Q: What surface does this minibinder cover on its target, a PRD domain-containing protein from Bacillales?

A: A mostly helical face, where methionines and other hydrophobic side chains lie among histidines and charged residues.

Q: Here is the target sequence: MDTLLERLEILEKSNVITENAKAICSKVIEQFVDEENASRYSMLITHLAMAVTRIERNETVYSPPDIIMNEVYLSSHFPAAVEKVAMIEKWMNGNFPEEERKFLYMHFVNVLSKP

And here is the 81-residue starting binder: SESIRSRLRFIRLFFRAIREIHKMDKAEIDQKIEELEDSDDDGDEDREIIEKLEKIQDELEEEIEDAEELAARMIKILRRQ

Backbone model:
């Protein structure tokens, strides 16, 4: 928990991510992350910070392969992943480009498919 | 069987994709460190930021390694089916 928040602070201070990216990710941590699941969210939170920053800097990202996305869409956790991404979009007052949304679906399916 | 081989192929691709995304995110930090090292720095403030970013590099490398171990474990479990 504290490690993720400290990471966001350092990334924002160094201008790797924007203030808004830090704010959005801090809200995701507040709503979805606790001491027991924090390690599973580390990659997701870091990616989300970079994704929000790319959007604000008008940068793009490569789309994930369709063969992977087809399996993501069939996951029993996909509806929950859609719901969480929609919550983040509401907090942003904006939508992720499709490429960014796909990577977030992959991350949420991964986190929600806990061992 | 073909079903098991198909599932093993997917698990490898999925976790490889997750790992590659994380490496891509780490590369942004790597690039920032290089920019700070190449600039006309004041020393103290830039040095402190670089040290903190290097700690984050170590954290991300550890997370990449953990993802690799998870994938290997899942593959081992499926092969025992």
């Amino acid at each position: 928990m504290d490690t993720l928040l400290e990471r966001l602070e350092i990334l924002e201070k160094s201008n790797v991510i924007t203030e808004n990216a830090k704010a959005i990710c801090s809200k995701v941590i507040e709503q979805f992350v606790d001491e027991e699941n924090a390690s599973r969210y580390s990659m997701l939170i870091t990616h989300l910070a970079m994704a929000v920053t790319r959007i604000e800097r008008n940068e793009t990202v490569y789309s994930p392969p369709d063969i992977i996305m087809n399996e993501v869409y069939l996951s029993s956790h996909f509806p929950a992943a859609v719901e969480k991404v929609a919550m983040i979009e509401k907090w942003m007052n904006g939508n992720f480009p499709e490429e960014e949304r796909k990577f977030l679906y992959m991350h949420f399916v991964n986190v929600l498919s806990k061992p | 069987s073909e079903s098991i081989r198909s599932r093993l192929r997917f698990i490898r691709l999925f976790f490889r994709a997750i790992r590659e995304i994380h490496k891509m995110d780490k590369a942004e930090i790597d690039q920032k460190i290089e920019e700070l090292e190449d600039s006309d720095d004041d020393g103290d403030e830039d040095r402190e930021i670089i040290e903190k970013l290097e700690k984050i590099q170590d954290e991300l490398e550890e997370e990449i390694e953990d993802a690799e171990e998870l994938a290997a474990r899942m593959i081992k479990i499926l092969r025992r089916q």

What kind of evidence do we have?

A: Every structure and every effect on binding is a computed prediction, with nothing measured. Each mutant alters the running best binder and is compared with it.

Q: Any binding penalty from Asp25→Ala?

A: Yes, a predicted penalty, so the starting design stays. Asp25, on the binder's first helix, hydrogen-bonds to target His47 and rests against it and Met50. Alanine keeps only the Met50 contact, suggesting that this site rewards a side chain able to reach a polar partner.

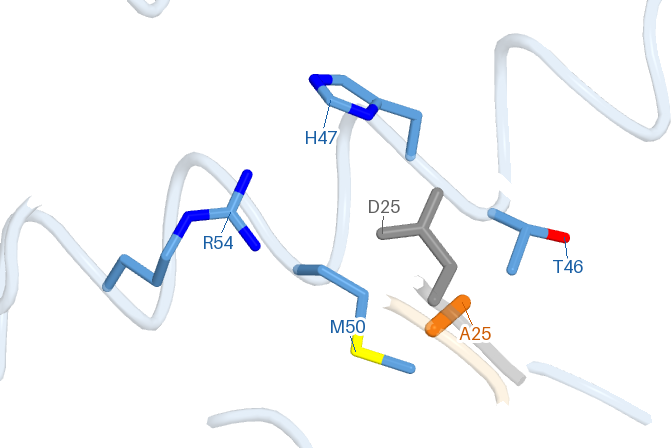
Asp25→Ala, with the old side chain gray, the new one orange, and target Thr46, His47, Met50 and Arg54 blue. Throughout, dashed lines are the polar contacts of just the one model drawn; the text counts only contacts that most of the models share.

Q: Before I order Leu53→Phe with Glu63→Ser, does the pair hurt binding?

A: Yes, predicted binding suffers badly. On the second helix, Leu53 lies against target Ile10 and Ser14, while Glu63 forms a salt bridge with target Arg7 and touches Ser42. The mutant cannot be placed reliably, so contacts cannot tell us whether added bulk or lost charge matters more.

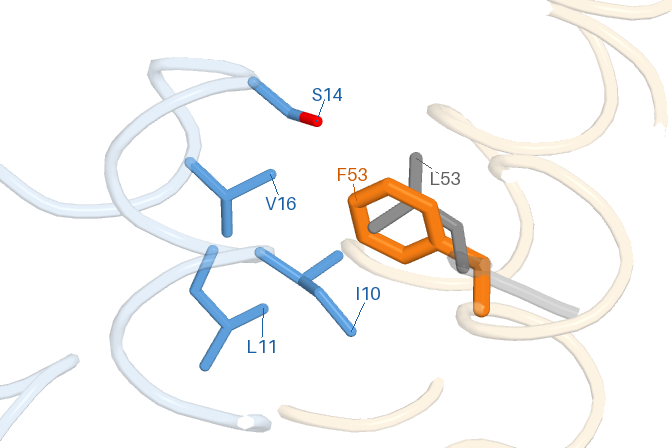
Leu53→Phe beside target Ile10, Leu11, Ser14 and Val16.

Q: Is it true that Lys55→Arg with Glu63→Leu would leave binding unaffected?

A: No, modelled binding drops sharply. Lys55 only grazes target Glu6, and arginine finds no lasting partner. Leu63 meets target Met43 but gives up Arg7 and Ser42. Losing the salt bridge is a plausible cause, though neither mutation is tested alone.

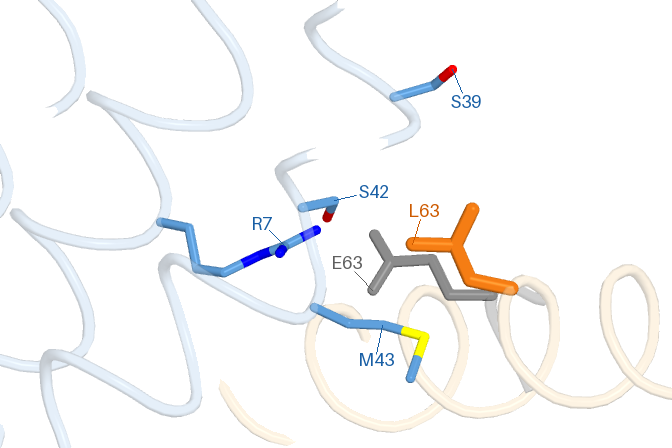
Glu63→Leu near target Arg7, Ser42 and Met43.

Q: Any penalty from Ile56→Val with Glu59→Gln?

A: None; the prediction is a bonus, and this becomes the running best. On the second helix, the smaller Val56 keeps target Arg7 and Ile10 but releases Leu11. Gln59 replaces a salt bridge to target Arg7 with a hydrogen bond and packing. Binder His22 and Leu60 also gain contact with target Thr46, so the helices may settle better, but the credit belongs to the pair.

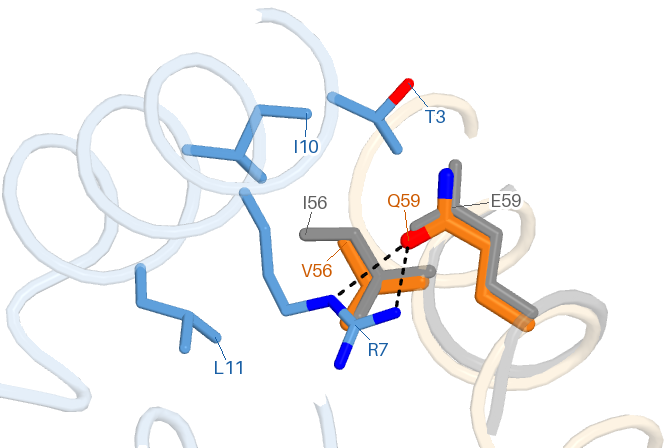
Ile56→Val and Glu59→Gln with target Arg7, Ile10 and Leu11.

Q: Before Glu28→Asp, Lys32→Tyr and Glu63→Arg go on the order sheet, do they hurt?

A: Yes, expected binding suffers greatly, and no dependable bound arrangement emerges. In the running best, Glu28 touches target Met50, and Lys32 touches target Val16 and hydrogen-bonds to the Ser14 backbone. Arg63 would put a positive charge near target Arg7, where repulsion is a possible contributor.

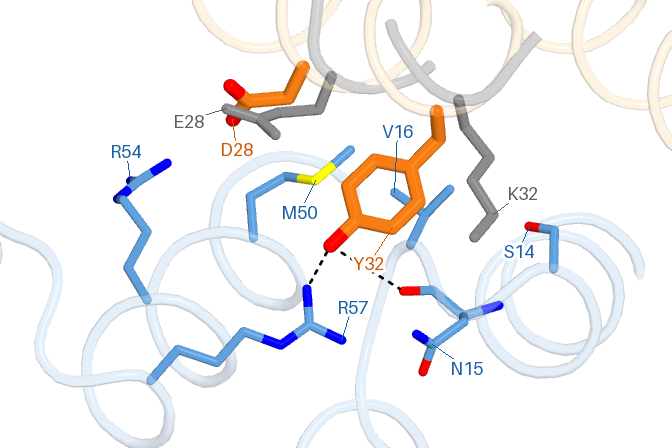
Lys32→Tyr and Glu28→Asp near target Ser14, Val16, Met50 and Arg54.

Q: Would Leu13→Val, His22→Val and Glu63→Gln leave binding unaffected?

A: No, it is predicted to fall steeply. Val13 meets target Ile68 and Glu71, where leucine brushes Ile67 and Ile68. Val22 keeps target Met43 but loses Thr46. Gln63 hydrogen-bonds to target Ser42 but cannot form the Arg7 salt bridge. That again suggests Glu63's charge matters, although other mutations always accompany its loss.

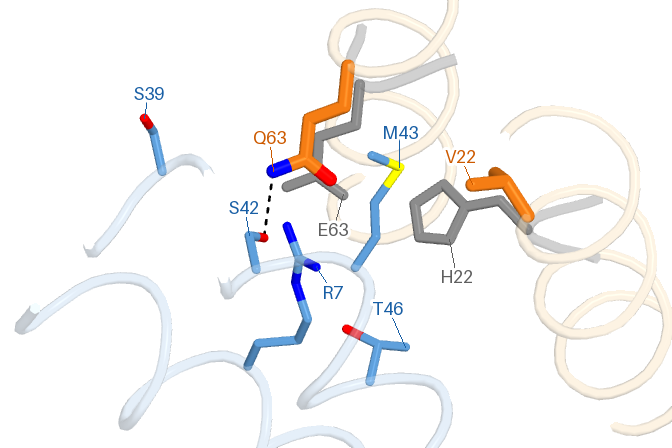
Glu63→Gln and His22→Val with target Arg7, Ser42, Met43 and Thr46.

Q: Any cost to Ile18→Asn, Ile49→Gln and Leu53→Phe?

A: Yes, a computed penalty. Ile18, on the first helix, nestles against target Met43, Met106 and His107, whereas asparagine reaches only Asn110. Gln49 loosens the contact with target Ser14, and Phe53 keeps leucine's partners. A polar side chain probably suits the methionine-rich patch poorly, but any of the three could contribute.

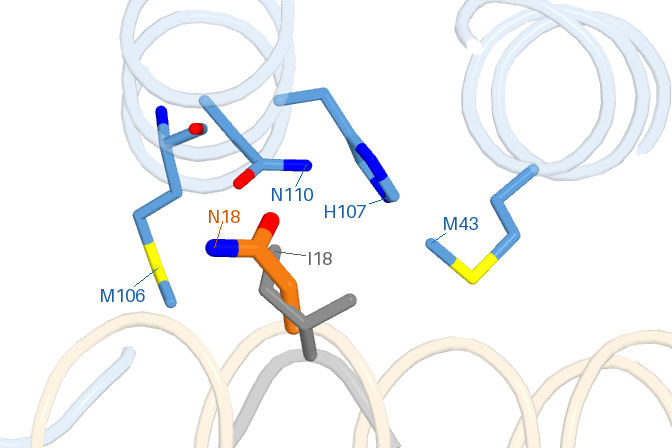
Ile18→Asn among target Met43, Met106, His107 and Asn110.

Q: Before I order Glu28→Thr, Val56→Ile and Leu70→Ser, do they harm binding?

A: No, they are essentially neutral in the prediction and are not kept. Thr28 still touches target Met50, Ile56 regains target Leu11, and Ser70 loses leucine's contact with target Lys114. Valine may therefore be dispensable at 56, unless the effects cancel.

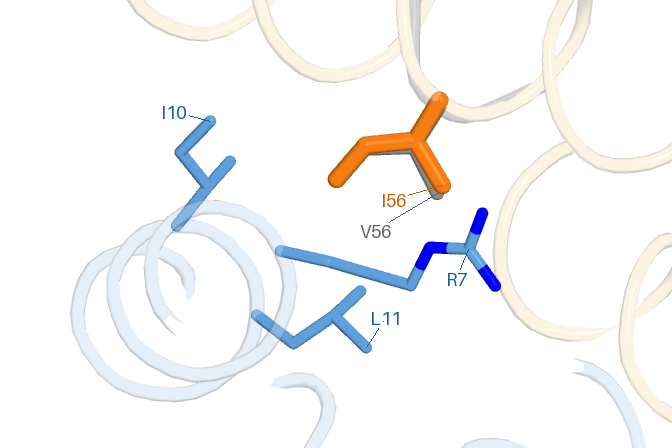
Val56→Ile beside target Arg7, Ile10 and Leu11.

Q: Is it true that Phe14→Tyr with Leu53→Lys would make no difference?

A: No, predicted binding drops. Phe14 sits against target Met106 and Asn110; tyrosine hydrogen-bonds to their backbone and touches Ile68. Lys53, however, only skims target Ile10 and Ser14. Weaker hydrophobic packing there, or the cost of burying a hydroxyl, may outweigh the new bonds.

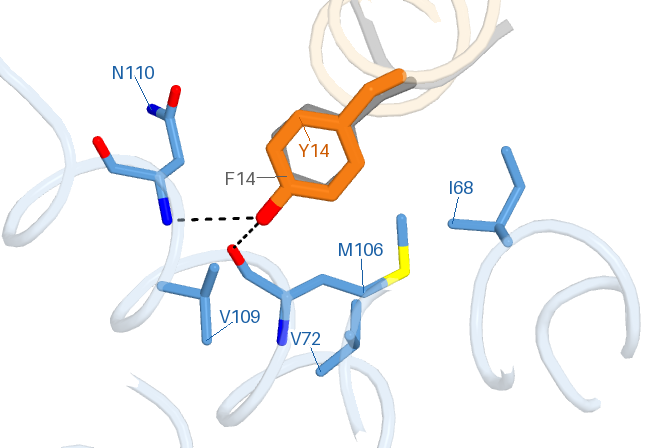
Phe14→Tyr among target Ile68, Val72, Met106 and Asn110.

Q: Any penalty from Ile21→Lys with Leu60→Asp?

A: Yes, a large predicted one. Ile21 fits against target His47, Phe103 and Met106, and Leu60 against target Thr46. Burying charges in their place is probably costly, though the mutant's placement is too uncertain to show new contacts.

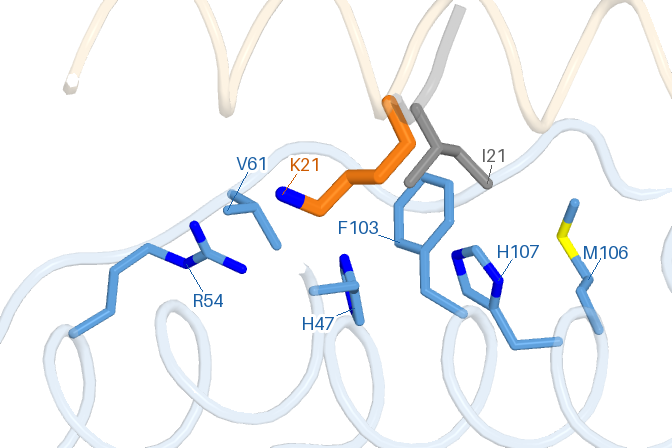
Ile21→Lys near target His47, Phe103 and Met106.

Q: Before I order Ile18→Leu, Arg19→Ile and Lys52→Gln, tell me: do they hurt?

A: No, they are predicted to help, and all three join the running best. Leu18 keeps target Met106 and His107 and trades Met43 for Asn110. Position 19 has no stable target contact either way, and Gln52 touches target Ile10 as lysine does. A better hydrophobic fit at 18 is a reasonable guess, but it is not isolated.

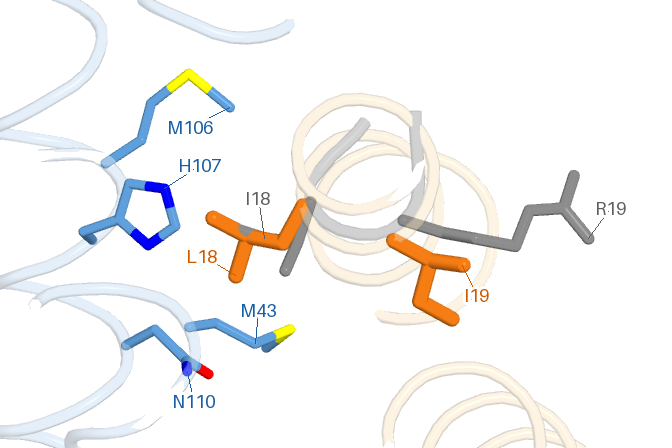
Ile18→Leu and Arg19→Ile with target Met43, Met106, His107 and Asn110.

Q: Would Gln52→Ala leave binding unaffected?

A: Yes, essentially unaffected as modelled, so Gln52 stays. Alanine still reaches target Ile10, which suggests that a long side chain is unnecessary here.

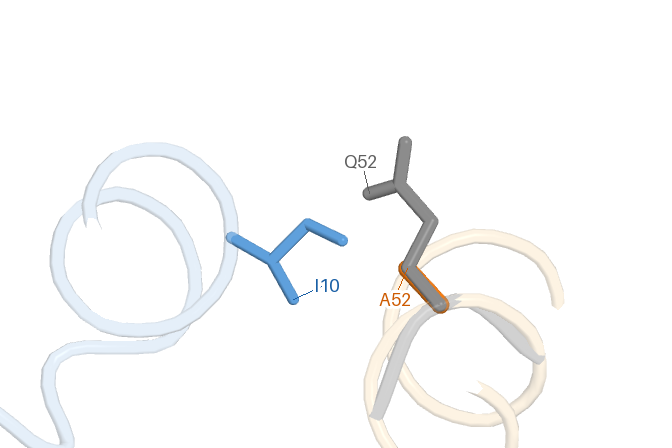
Gln52→Ala beside target Ile10.

Q: Any binding penalty from Asp25→His?

A: None; it's a predicted bonus, and His25 enters the running best. Histidine still lies against target His47 and Met50, but its hydrogen bond goes to Arg54 instead of His47. Given the loss with alanine, this site seems to favor packing combined with hydrogen bonding, and histidine's ring supplies both.

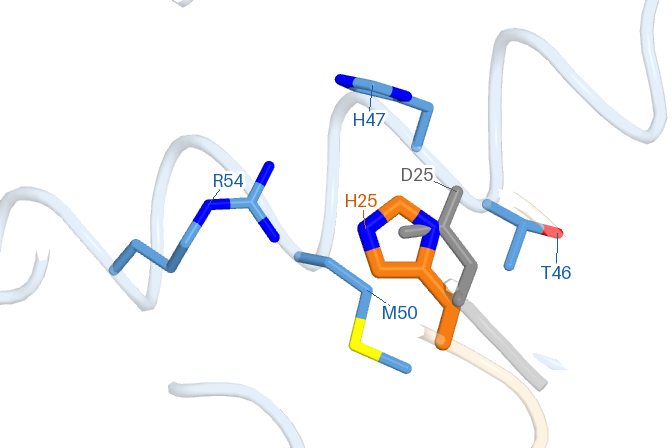
Asp25→His with target His47, Met50 and Arg54.

Q: Before Ile49→Leu goes on the order sheet, does it hurt?

A: No, it is computed to be about neutral, and Ile49 stays. Leucine keeps this second-helix position against target Ser14 and adds Lys13, apparently to little effect.

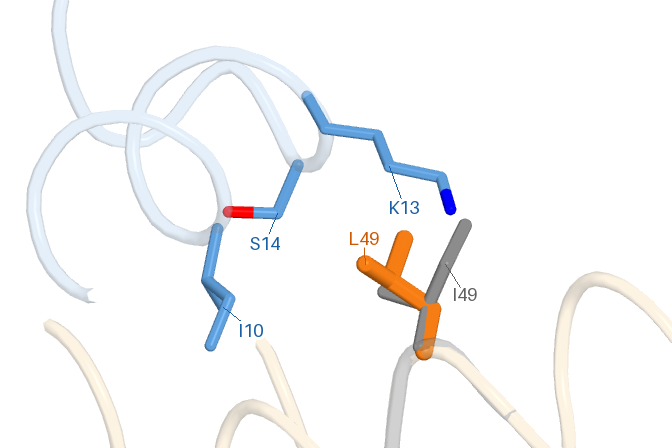
Ile49→Leu near target Ile10, Lys13 and Ser14.

Q: Is it true that Ala17→Ile, Asp30→Glu and Asp40→Gly would leave binding unchanged?

A: Yes, predicted binding is about the same, and none is carried forward. Ala17 only brushes the target, while isoleucine presses against its Pro65, Ile68, Phe103 and Met106. Binder position 30, in the first helix, and 40, in a loop, make no lasting contact before or after.

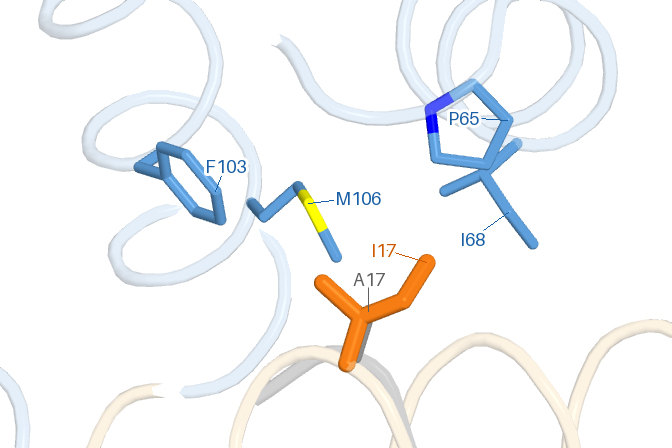
Ala17→Ile among target Pro65, Ile68, Phe103 and Met106.

Q: Any penalty from Ser6→Arg?

A: None predicted, and no bonus either, so Ser6 stays. Serine has no regular partner, while arginine forms a salt bridge with target Glu71. Competition from water may leave such a peripheral bridge worth little.

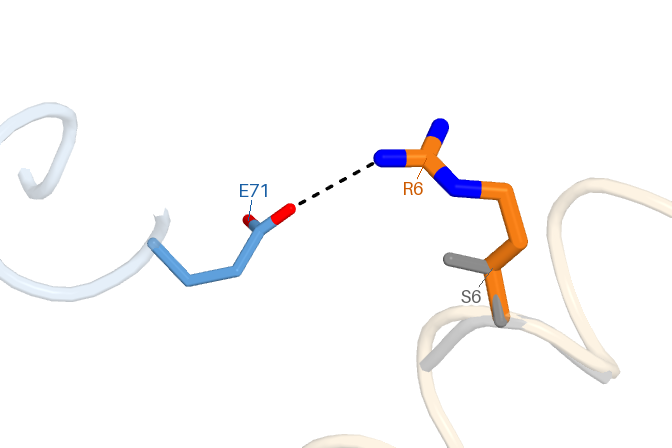
Ser6→Arg beside target Glu71.

Q: Before I order Ala17→Ile alone, does it hurt?

A: No, it is expected to be essentially neutral, and Ala17 stays. Isoleucine again meets target Pro65, Ile68, Phe103 and Met106, while binder Leu13 loses target Ile67. The extra bulk may redistribute packing without improving it.

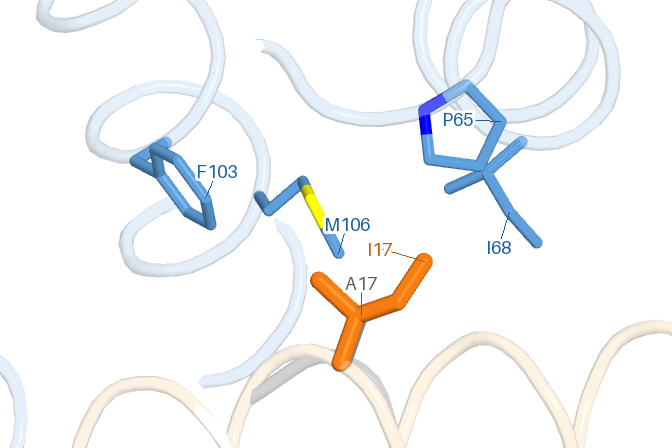
Ala17→Ile with target Pro65, Ile68, Phe103 and Met106.

Q: Which design comes out best overall?

A: The one carrying Ile18→Leu, Arg19→Ile, Asp25→His, Lys52→Gln, Ile56→Val and Glu59→Gln. It is predicted to bind far better than the start, with a confidently modelled interface.

Its sequence is: SESIRSRLRFIRLFFRALIEIHKMHKAEIDQKIEELEDSDDDGDEDREIIEQLEKVQDQLEEEIEDAEELAARMIKILRRQ

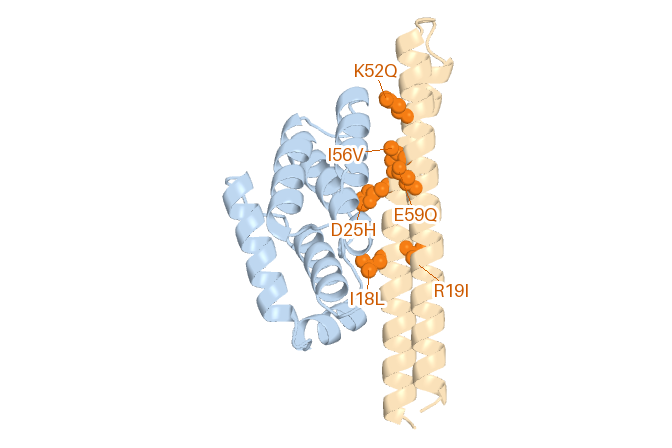
The final complex, with the target pale blue, the binder pale orange and the side chains that differ from the start as orange spheres.

Q: So what does this target want from a binder?

A: On the first helix, the predictions favor a hydrophobic stripe: Phe14 against target Val72, Met106 and Asn110, Leu18 against target Met106 and His107, and Ile21 against target His47, Tyr62 and Phe103. The clearest single gain is histidine at 25, which packs while hydrogen-bonding to target Arg54.

On the second helix, they favor aliphatic side chains at 53 and 56 over target Ile10, with Gln59 and a negatively charged Glu63 engaging target Arg7.

They disfavor shrinking position 25 to alanine. On the less direct evidence of combined mutations, they also disfavor replacing Glu63 or Leu53, or adding polarity at 14, 18 or 21. Extra contacts from binder positions 6, 17 and 49 bring no clear predicted gain.